# Side-chain preferences of a minibinder against a cytochrome b6-f iron-sulfur subunit

A tyrosine on one of the target's strands stands out at this site, offering the starting binder both an aromatic face and a hydrogen-bonding partner. The target is the cytochrome b6-f complex iron-sulfur subunit from Erysipelotrichales, possibly a single domain of it, and the design is a helical minibinder of 63 residues. All structures and effects on binding come from calculation, not experiment.

Target sequence: MIKNRILATKELKLNCNQGKVIRYQGRLVAIYKDSQKRYFYFSPYCPHLKCVIEFNEKDQTWNCPCHGSIFDCYGHLVSGPSTKPLKRY

Starting binder: NPPMTQEEAIEEFLALAGEYGLSDEQFDRNMIRLARAMNRGEDPEEALERVVREMLAELAAQQ

The two are predicted to dock like this:
């Protein structure tokens, strides 16, 4: 079934209170690891116009660089123009 | 051999999703299955293997 186990690179490893967008072969997933080592997974596409979000470690937020929507680290909407939270998996 | 991490399982799933050309619906459904399994404490490698098996069975059934 899984033919070759791909070992994660060291830069792929998440530290606590860190979020990253992982890209592989044209697919993207947003991942956040909290201080309790719990993982949260999101679609990285801002609900407004589908720009790819970025994680801000200082503010612990997901920020849309296109129009400035802000979501908390658990994907809840903080400020628009988005009217919807991040899609959580 | 260290055990597979959640990050490694996600990376492998992304690779397989690209290889098999999943639709957005197929991607979301199987991503949800994997995320839920790992968050319930299932071993990431076992969860990934099961989800991929289910994914492949679904793809075969669509023909």
């Amino acid at each position: 079934m899984i033919k070759n186990r791909i070992l994660a690179t060291k830069e792929l490893k998440l530290n606590c209170n860190q979020g990253k967008v992982i890209r592989y072969q044209g697919r993207l997933v947003a991942i956040y690891k909290d201080s309790q080592k719990r993982y949260f997974y999101f679609s990285p596409y801002c609900p407004h116009l589908k720009c790819v979000i970025e994680f801000n470690e200082k503010d612990q937020t997901w920020n849309c660089p296109c129009h400035g929507s802000i979501f908390d680290c658990y994907g809840h909407l903080v400020s628009g123009p988005s009217t919807k939270p991040l899609k959580r998996y | 051999n260290p055990p597979m991490t959640q990050e490694e399982a996600i990376e492998e799933f992304l690779a397989l999703a690209g290889e098999y050309g999943l639709s957005d619906e197929q991607f979301d459904r199987n991503m949800i299955r994997l995320a839920r399994a790992m968050n319930r404490g299932e071993d990431p490698e076992e969860a990934l293997e099961r989800v991929v098996r289910e994914m492949l069975a679904e793809l075969a059934a669509q023909q």

That tyrosine, target Tyr41, meets both of the binder's first two helices. Helix 1 also covers target Ile22, Tyr24, Val29 and Ile31, while helix 2 reaches target Lys87 and Tyr89. Each candidate is made from the running best and compared with it.

## 1. A15R/G18D

Predicted affinity rises sharply with A15R/G18D, which becomes the running best. In helix 1, Arg15 keeps the alanine's contact with target Tyr24, and Asp18 rests against target Tyr24 and Gln25, where glycine only grazed Gln25. Binder Leu14 trades target Tyr24 and Val29 for Arg23, Arg27 and Leu28, and binder Asp24 loses its salt bridge to target Arg27. Fuller coverage around target Tyr24 may explain the gain, but neither substitution can be credited alone.

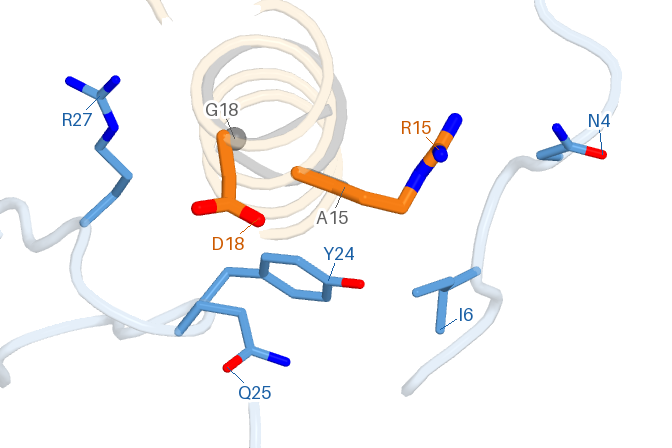
A15R/G18D is shown with target Tyr24, Gln25 and Arg27, with old side chains gray, new ones orange and target residues blue. These views use one predicted model apiece and draw its polar contacts as dashes; the text counts only contacts that most of the models share.

## 2. R15M/F27N/I32W

R15M/F27N/I32W is strongly disfavored by the calculation. In the running best, binder Arg15 touches target Tyr24, binder Phe27 lies against target Arg27 and Val29, and binder Ile32 meets target Tyr89. The candidate cannot be placed reliably, so lost aromatic packing and crowding by tryptophan are only possible causes.

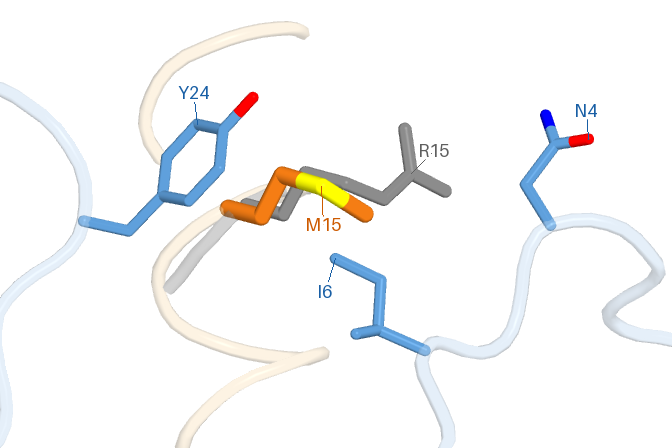
R15M is laid onto the earlier design's pose beside target Asn4, Ile6 and Tyr24.

## 3. Q6R

Q6R leaves computed binding about level and is not kept. Like glutamine, arginine at this helix 1 position contacts target Tyr39 and hydrogen-bonds to target Tyr41, suggesting that either long polar side chain serves. Nearby, binder Glu7 exchanges target Tyr39 for Ile22, and binder Ile10 loses target Ile31.

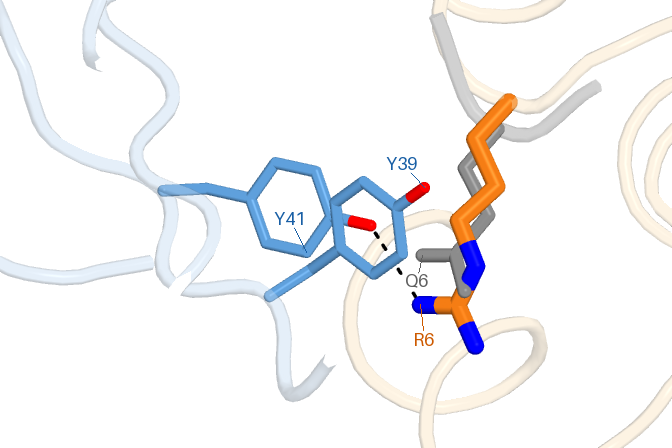
Q6R is shown with target Tyr39 and Tyr41.

## 4. M38I

Computed binding goes down with M38I. Methionine in helix 2 lies against target Tyr41, whereas isoleucine scarcely reaches it, and the hydrogen bond from binder Gln6 to that tyrosine disappears. The shorter, branched side chain probably lacks the necessary reach.

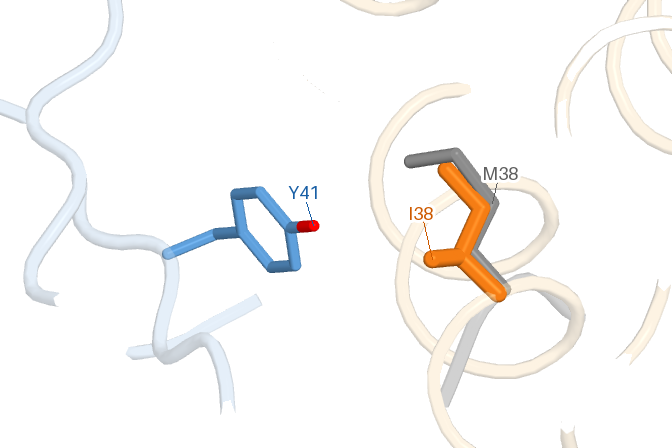
M38I is shown beside target Tyr41.

## 5. L14Q/R15K

Predicted affinity falls steeply with L14Q/R15K. Binder Leu14 had nestled among target Ile22, Arg23, Arg27 and Leu28; glutamine instead hydrogen-bonds to the backbone of target Ile22 and Arg27 and touches Tyr24. Binder Lys15 retains contact with target Tyr24, but the pose shifts, breaking the hydrogen bonds from binder Gln6 and Glu7 to target Tyr41 and Tyr39, respectively. New polar contacts apparently fail to repay these losses, although the substitutions are not tested separately.

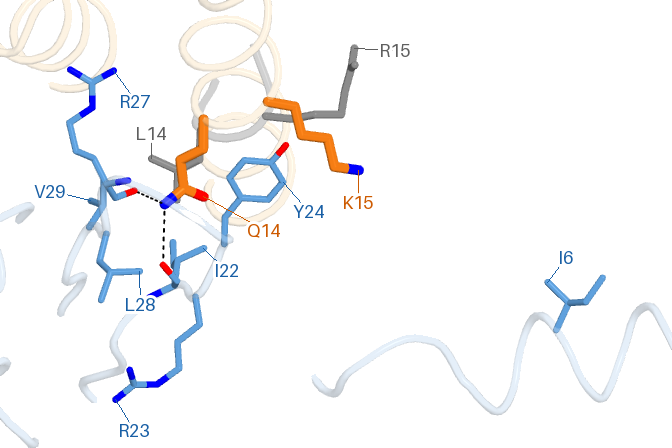
L14Q/R15K is shown with target Ile22, Arg23, Tyr24, Arg27 and Leu28.

## 6. E7D/F27N

E7D/F27N is computed to be highly unfavorable. Binder Glu7 had touched target Leu12 and hydrogen-bonded to target Tyr39 and the backbone of target Leu14. Aspartate may be too short for those bonds, and asparagine lacks the ring that covered target Arg27 and Val29. No dependable pose emerges to distinguish these explanations.

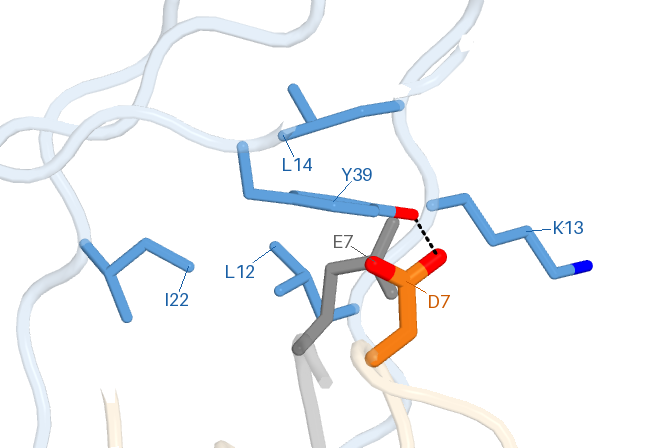
E7D is shown with target Leu12, Leu14 and Tyr39.

## 7. E45R

The calculation disfavors E45R. Glu45 in binder helix 3 forms a salt bridge with target Arg5, while arginine finds no lasting partner. The likely cost is the replacement of an attractive charge pair with like charges.

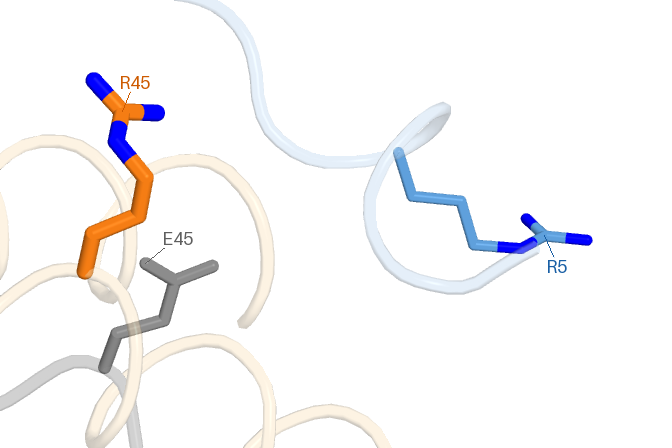
E45R is shown with target Arg5.

## 8. M31Y

With M31Y alone, computed binding goes down sharply. Met31 in binder helix 2 fits among target Val29, Tyr41 and Tyr89, and the tyrosine variant has no trustworthy placement. A flexible nonpolar chain plausibly adapts to this space where a rigid ring with a hydroxyl group cannot.

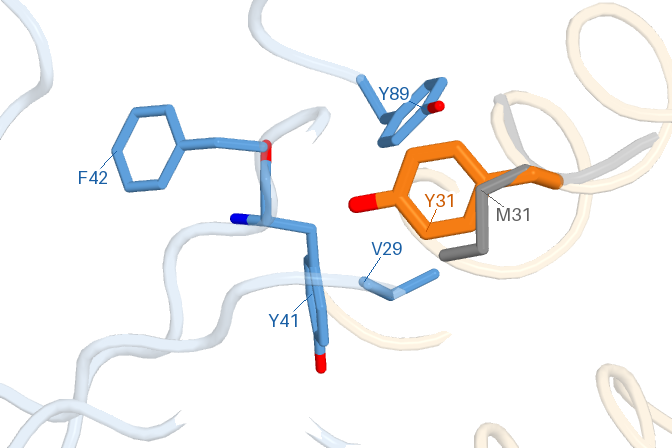
M31Y is laid onto the earlier design's pose among target Val29, Tyr41 and Tyr89.

## 9. A35G

Predicted affinity is essentially unchanged by A35G, and the running best stands. Alanine in helix 2 touches target Tyr41 and Tyr89; glycine only brushes Tyr41, and binder Met38 also loses that tyrosine. The contacts do not explain why these losses cost so little.

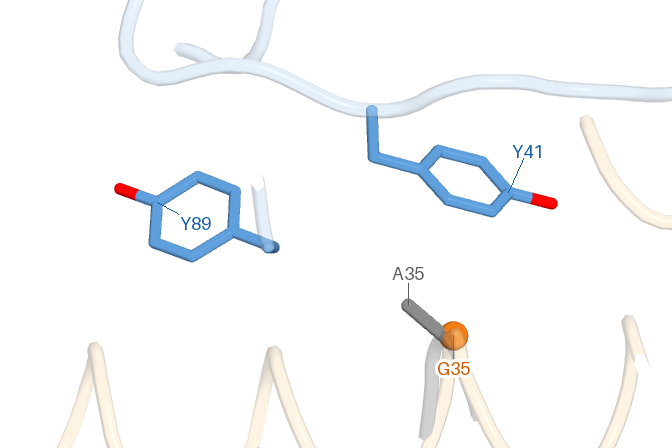
A35G is shown with target Tyr41 and Tyr89.

## 10. M4L/A35D

M4L/A35D is heavily disfavored by the calculation. Before the change, Met4 in the binder's opening loop contacts target Arg5, and binder Ala35 faces target Tyr41 and Tyr89; afterward the pose is uncertain. Pressing a carboxylate against aromatic rings could be costly, though the leucine may contribute.

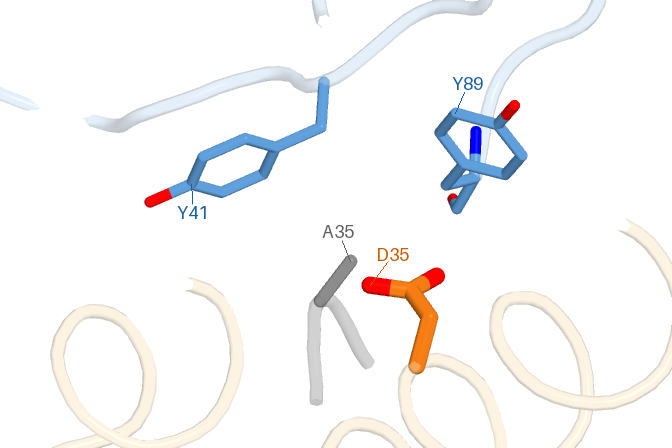
A35D is shown beside target Tyr41 and Tyr89.

## 11. N1F/E45Q

N1F/E45Q is computed to be roughly neutral and is not carried forward. Binder position 1 makes no stable target contact with either side chain. Binder Gln45 gives up the salt bridge to target Arg5, and binder Glu49 loses target Ile2. The bridge thus appears dispensable here, so its loss alone may not explain E45R.

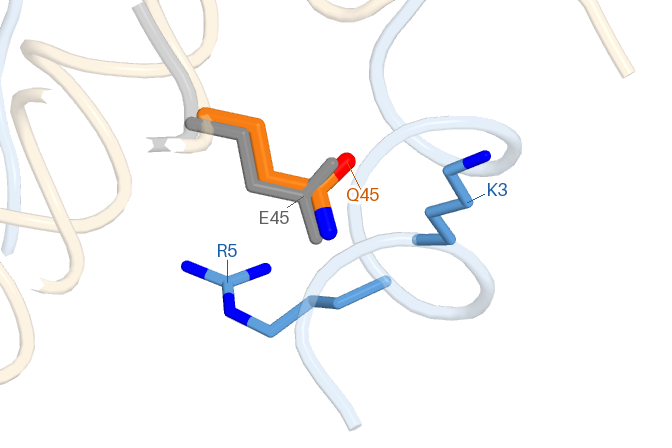
E45Q is shown with target Lys3 and Arg5.

## 12. L14Y/E49L

L14Y/E49L brings a large fall in predicted affinity. Binder Leu14 had occupied the patch around target Ile22 and Leu28, and binder Glu49 had touched target Ile2. Tyrosine may be too bulky for that patch, but with paired substitutions and no reliable pose, the cause is unresolved.

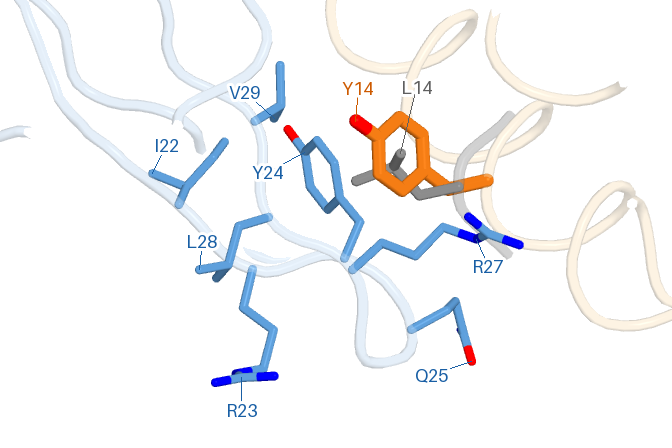
L14Y is shown with target Ile22, Arg23, Tyr24, Arg27 and Leu28.

## 13. L14R/M31Y/N39M

The calculation strongly disfavors L14R/M31Y/N39M. The candidate has no well-defined position on the target, and M31Y, already damaging alone, could be sufficient cause. In addition, arginine brings charge to the site of binder Leu14, and methionine lacks the amide of binder Asn39, which hydrogen-bonded to the backbone of target Tyr39.

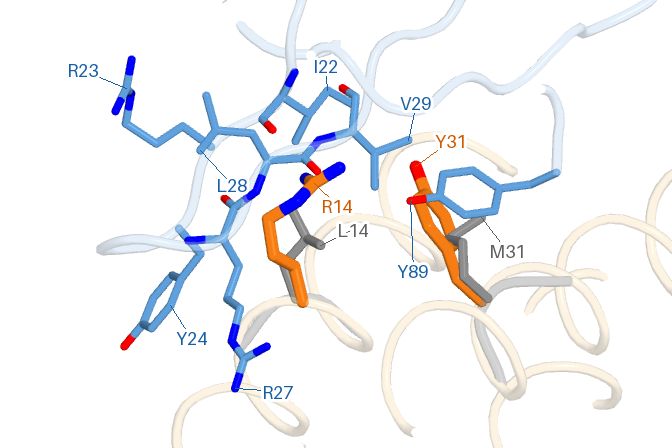
L14R/M31Y is laid onto the earlier design's pose with target Ile22, Tyr24, Val29 and Tyr89.

## 14. I10F/A35G

Computed binding goes far down with I10F/A35G. Binder Ile10 had fitted against target Val29, Ile31 and Tyr41, whereas phenylalanine meets Tyr41 and Tyr89 in a shifted pose. Binder Gly35 only skims target Tyr89, and binder Gln6 loses target Tyr39 and Tyr41. Because A35G alone is neutral, the oversized ring is the likelier cause.

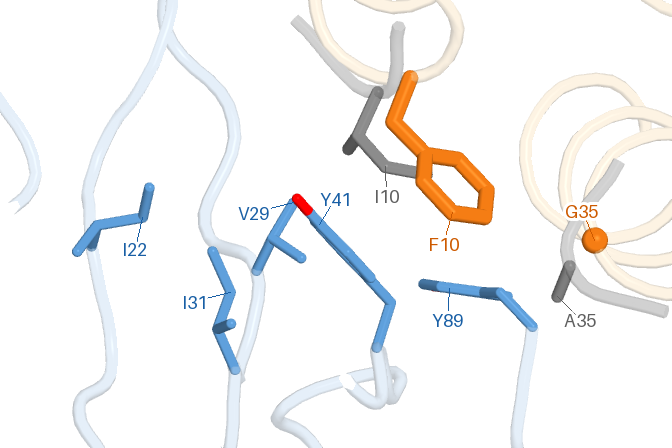
I10F/A35G is shown with target Val29, Ile31, Tyr41 and Tyr89.

## 15. A17D/L48E/E49L

A17D/L48E/E49L is computed to be unfavorable. The binder adopts a different pose, losing the backbone hydrogen bond from its position 17 to target Arg27 and the contacts of positions 48 and 49 with target Ile2. Binder Glu48 instead meets target Leu7, Ala8, Leu12 and Tyr24 and bonds to the backbone of Ala8 and Thr9, while binder Leu49 grazes target Leu7. These new contacts apparently do not compensate for the rearrangement.

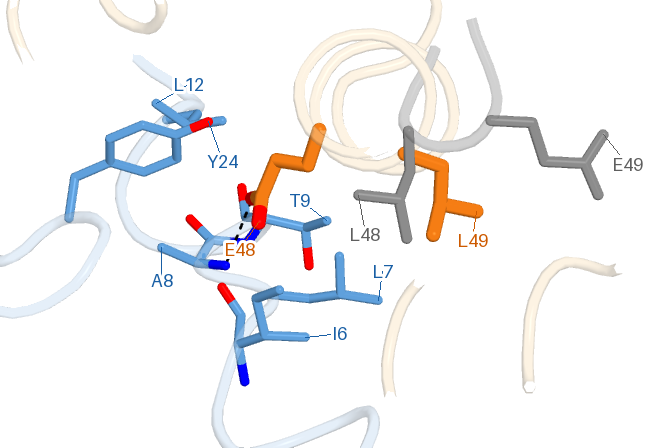
L48E/E49L is shown with the old binder laid onto the new pose, near target Leu7, Ala8, Thr9, Leu12 and Tyr24.

## 16. A17L/E45D

Predicted affinity falls with A17L/E45D. Neither new residue holds a target contact, so the position 17 backbone bond to target Arg27 and the salt bridge to target Arg5 both disappear. Binder Ile10 also loses target Ile31, although binder Asp24 regains its bridge to target Arg27. A small displacement of helix 1 or the shorter reach of aspartate could be responsible.

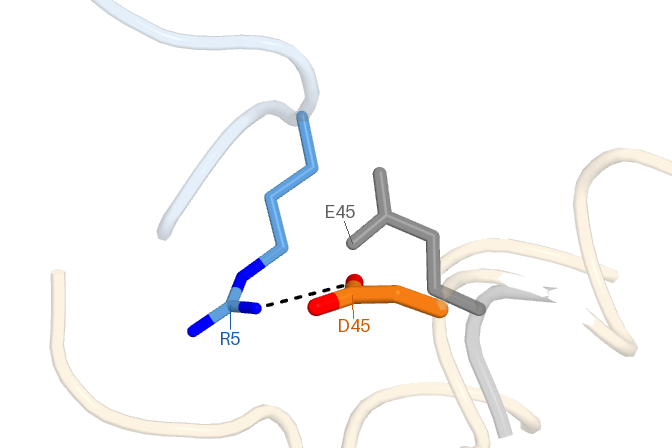
E45D is shown beside target Arg5.

## 17. Q6R/I10V/N39Q

Q6R/I10V/N39Q is favored by the calculation and becomes the running best. Binder Val10 keeps target Val29, Ile31 and Tyr41 and adds Ile22. Binder Gln39 preserves the bond to the backbone of target Tyr39 and now also lies against Tyr41. Binder Arg6 still touches target Tyr39, but the hydrogen bonds from binder positions 6 and 7 to the target tyrosines are lost. Since Q6R alone is neutral, the gain plausibly involves the fit of the smaller valine, the reach of glutamine, or both.

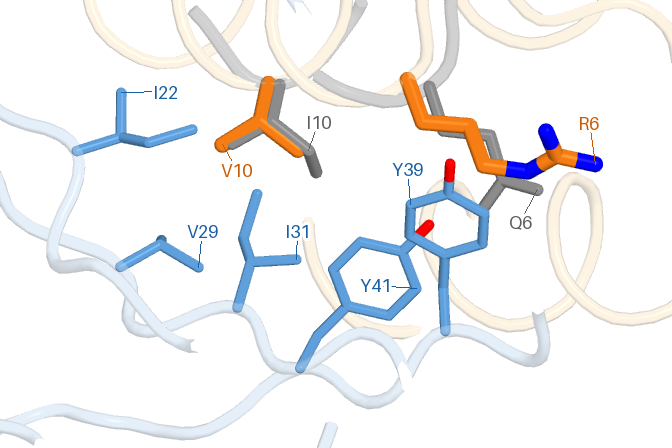
Q6R/I10V is shown with target Ile22, Val29, Ile31, Tyr39 and Tyr41.

## 18. E11L

Computed binding goes up with E11L, which is kept. Glutamate in helix 1 had touched only target Ile22, whereas leucine engages target Ile6, Leu12, Ile22 and Tyr24. This largely nonpolar patch probably suits leucine because covering it no longer strips water from a charge. Binder Glu8 also gains a hydrogen bond to the backbone of target Ala8, and binder Glu12 reaches target Ile2.

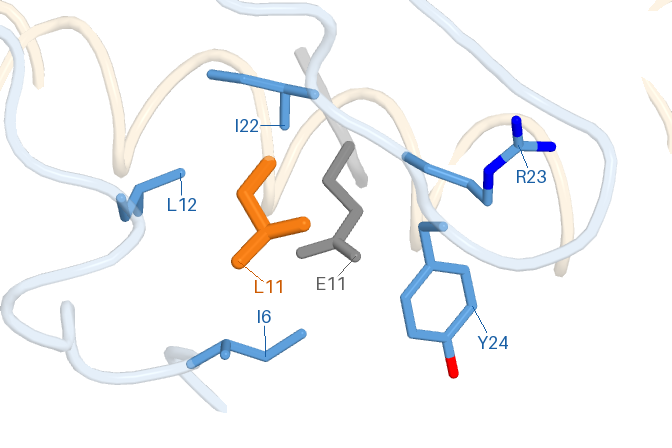
E11L is shown with target Ile6, Leu12, Ile22 and Tyr24.

## The resulting design

Candidate 18 is the overall best. It carries Q6R/I10V/E11L/A15R/G18D/N39Q, its interface is modelled with confidence, and its predicted affinity is far above that of the starting binder.

Final binder: NPPMTREEAVLEFLRLADEYGLSDEQFDRNMIRLARAMQRGEDPEEALERVVREMLAELAAQQ

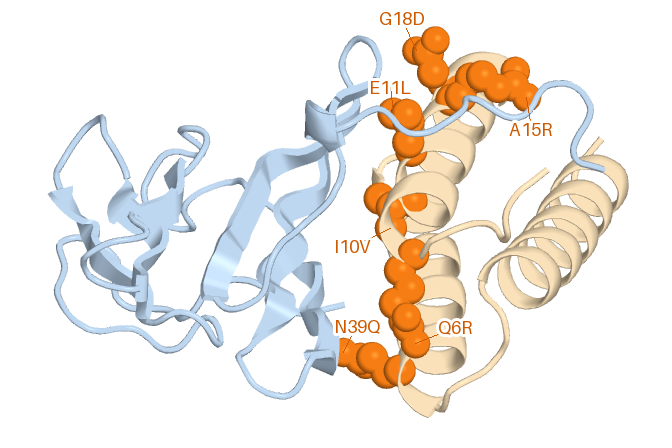
The final complex is shown with the target pale blue, the binder pale orange and side chains that differ from the start as orange spheres.

## What the target wants from a binder

The predictions favor an aliphatic core on binder helix 1: compact valine at position 10 against target Ile22, Val29, Ile31 and Tyr41, leucine at 11 toward target Ile6 and Leu12, and leucine at 14 beside target Ile22 and Leu28. Binder Arg15 and Asp18 are favored as a pair around target Tyr24. On helix 2, flexible methionines at 31 and 38 suit the surface around target Tyr41, and position 35 accepts alanine or glycine. The best design also retains binder Phe27 over target Arg27 and Val29, while its Glu7 and Gln39 hydrogen-bond to the target backbone, though none of these is tested alone.

The calculation disfavors tyrosine at binder position 31, isoleucine at 38 and arginine at 45, near target Arg5. With less certainty, because the evidence comes from combined substitutions, it also argues against an aromatic ring at 10, polar or bulky replacements at 14, larger residues at 17, asparagine at 27 and aspartate at 35.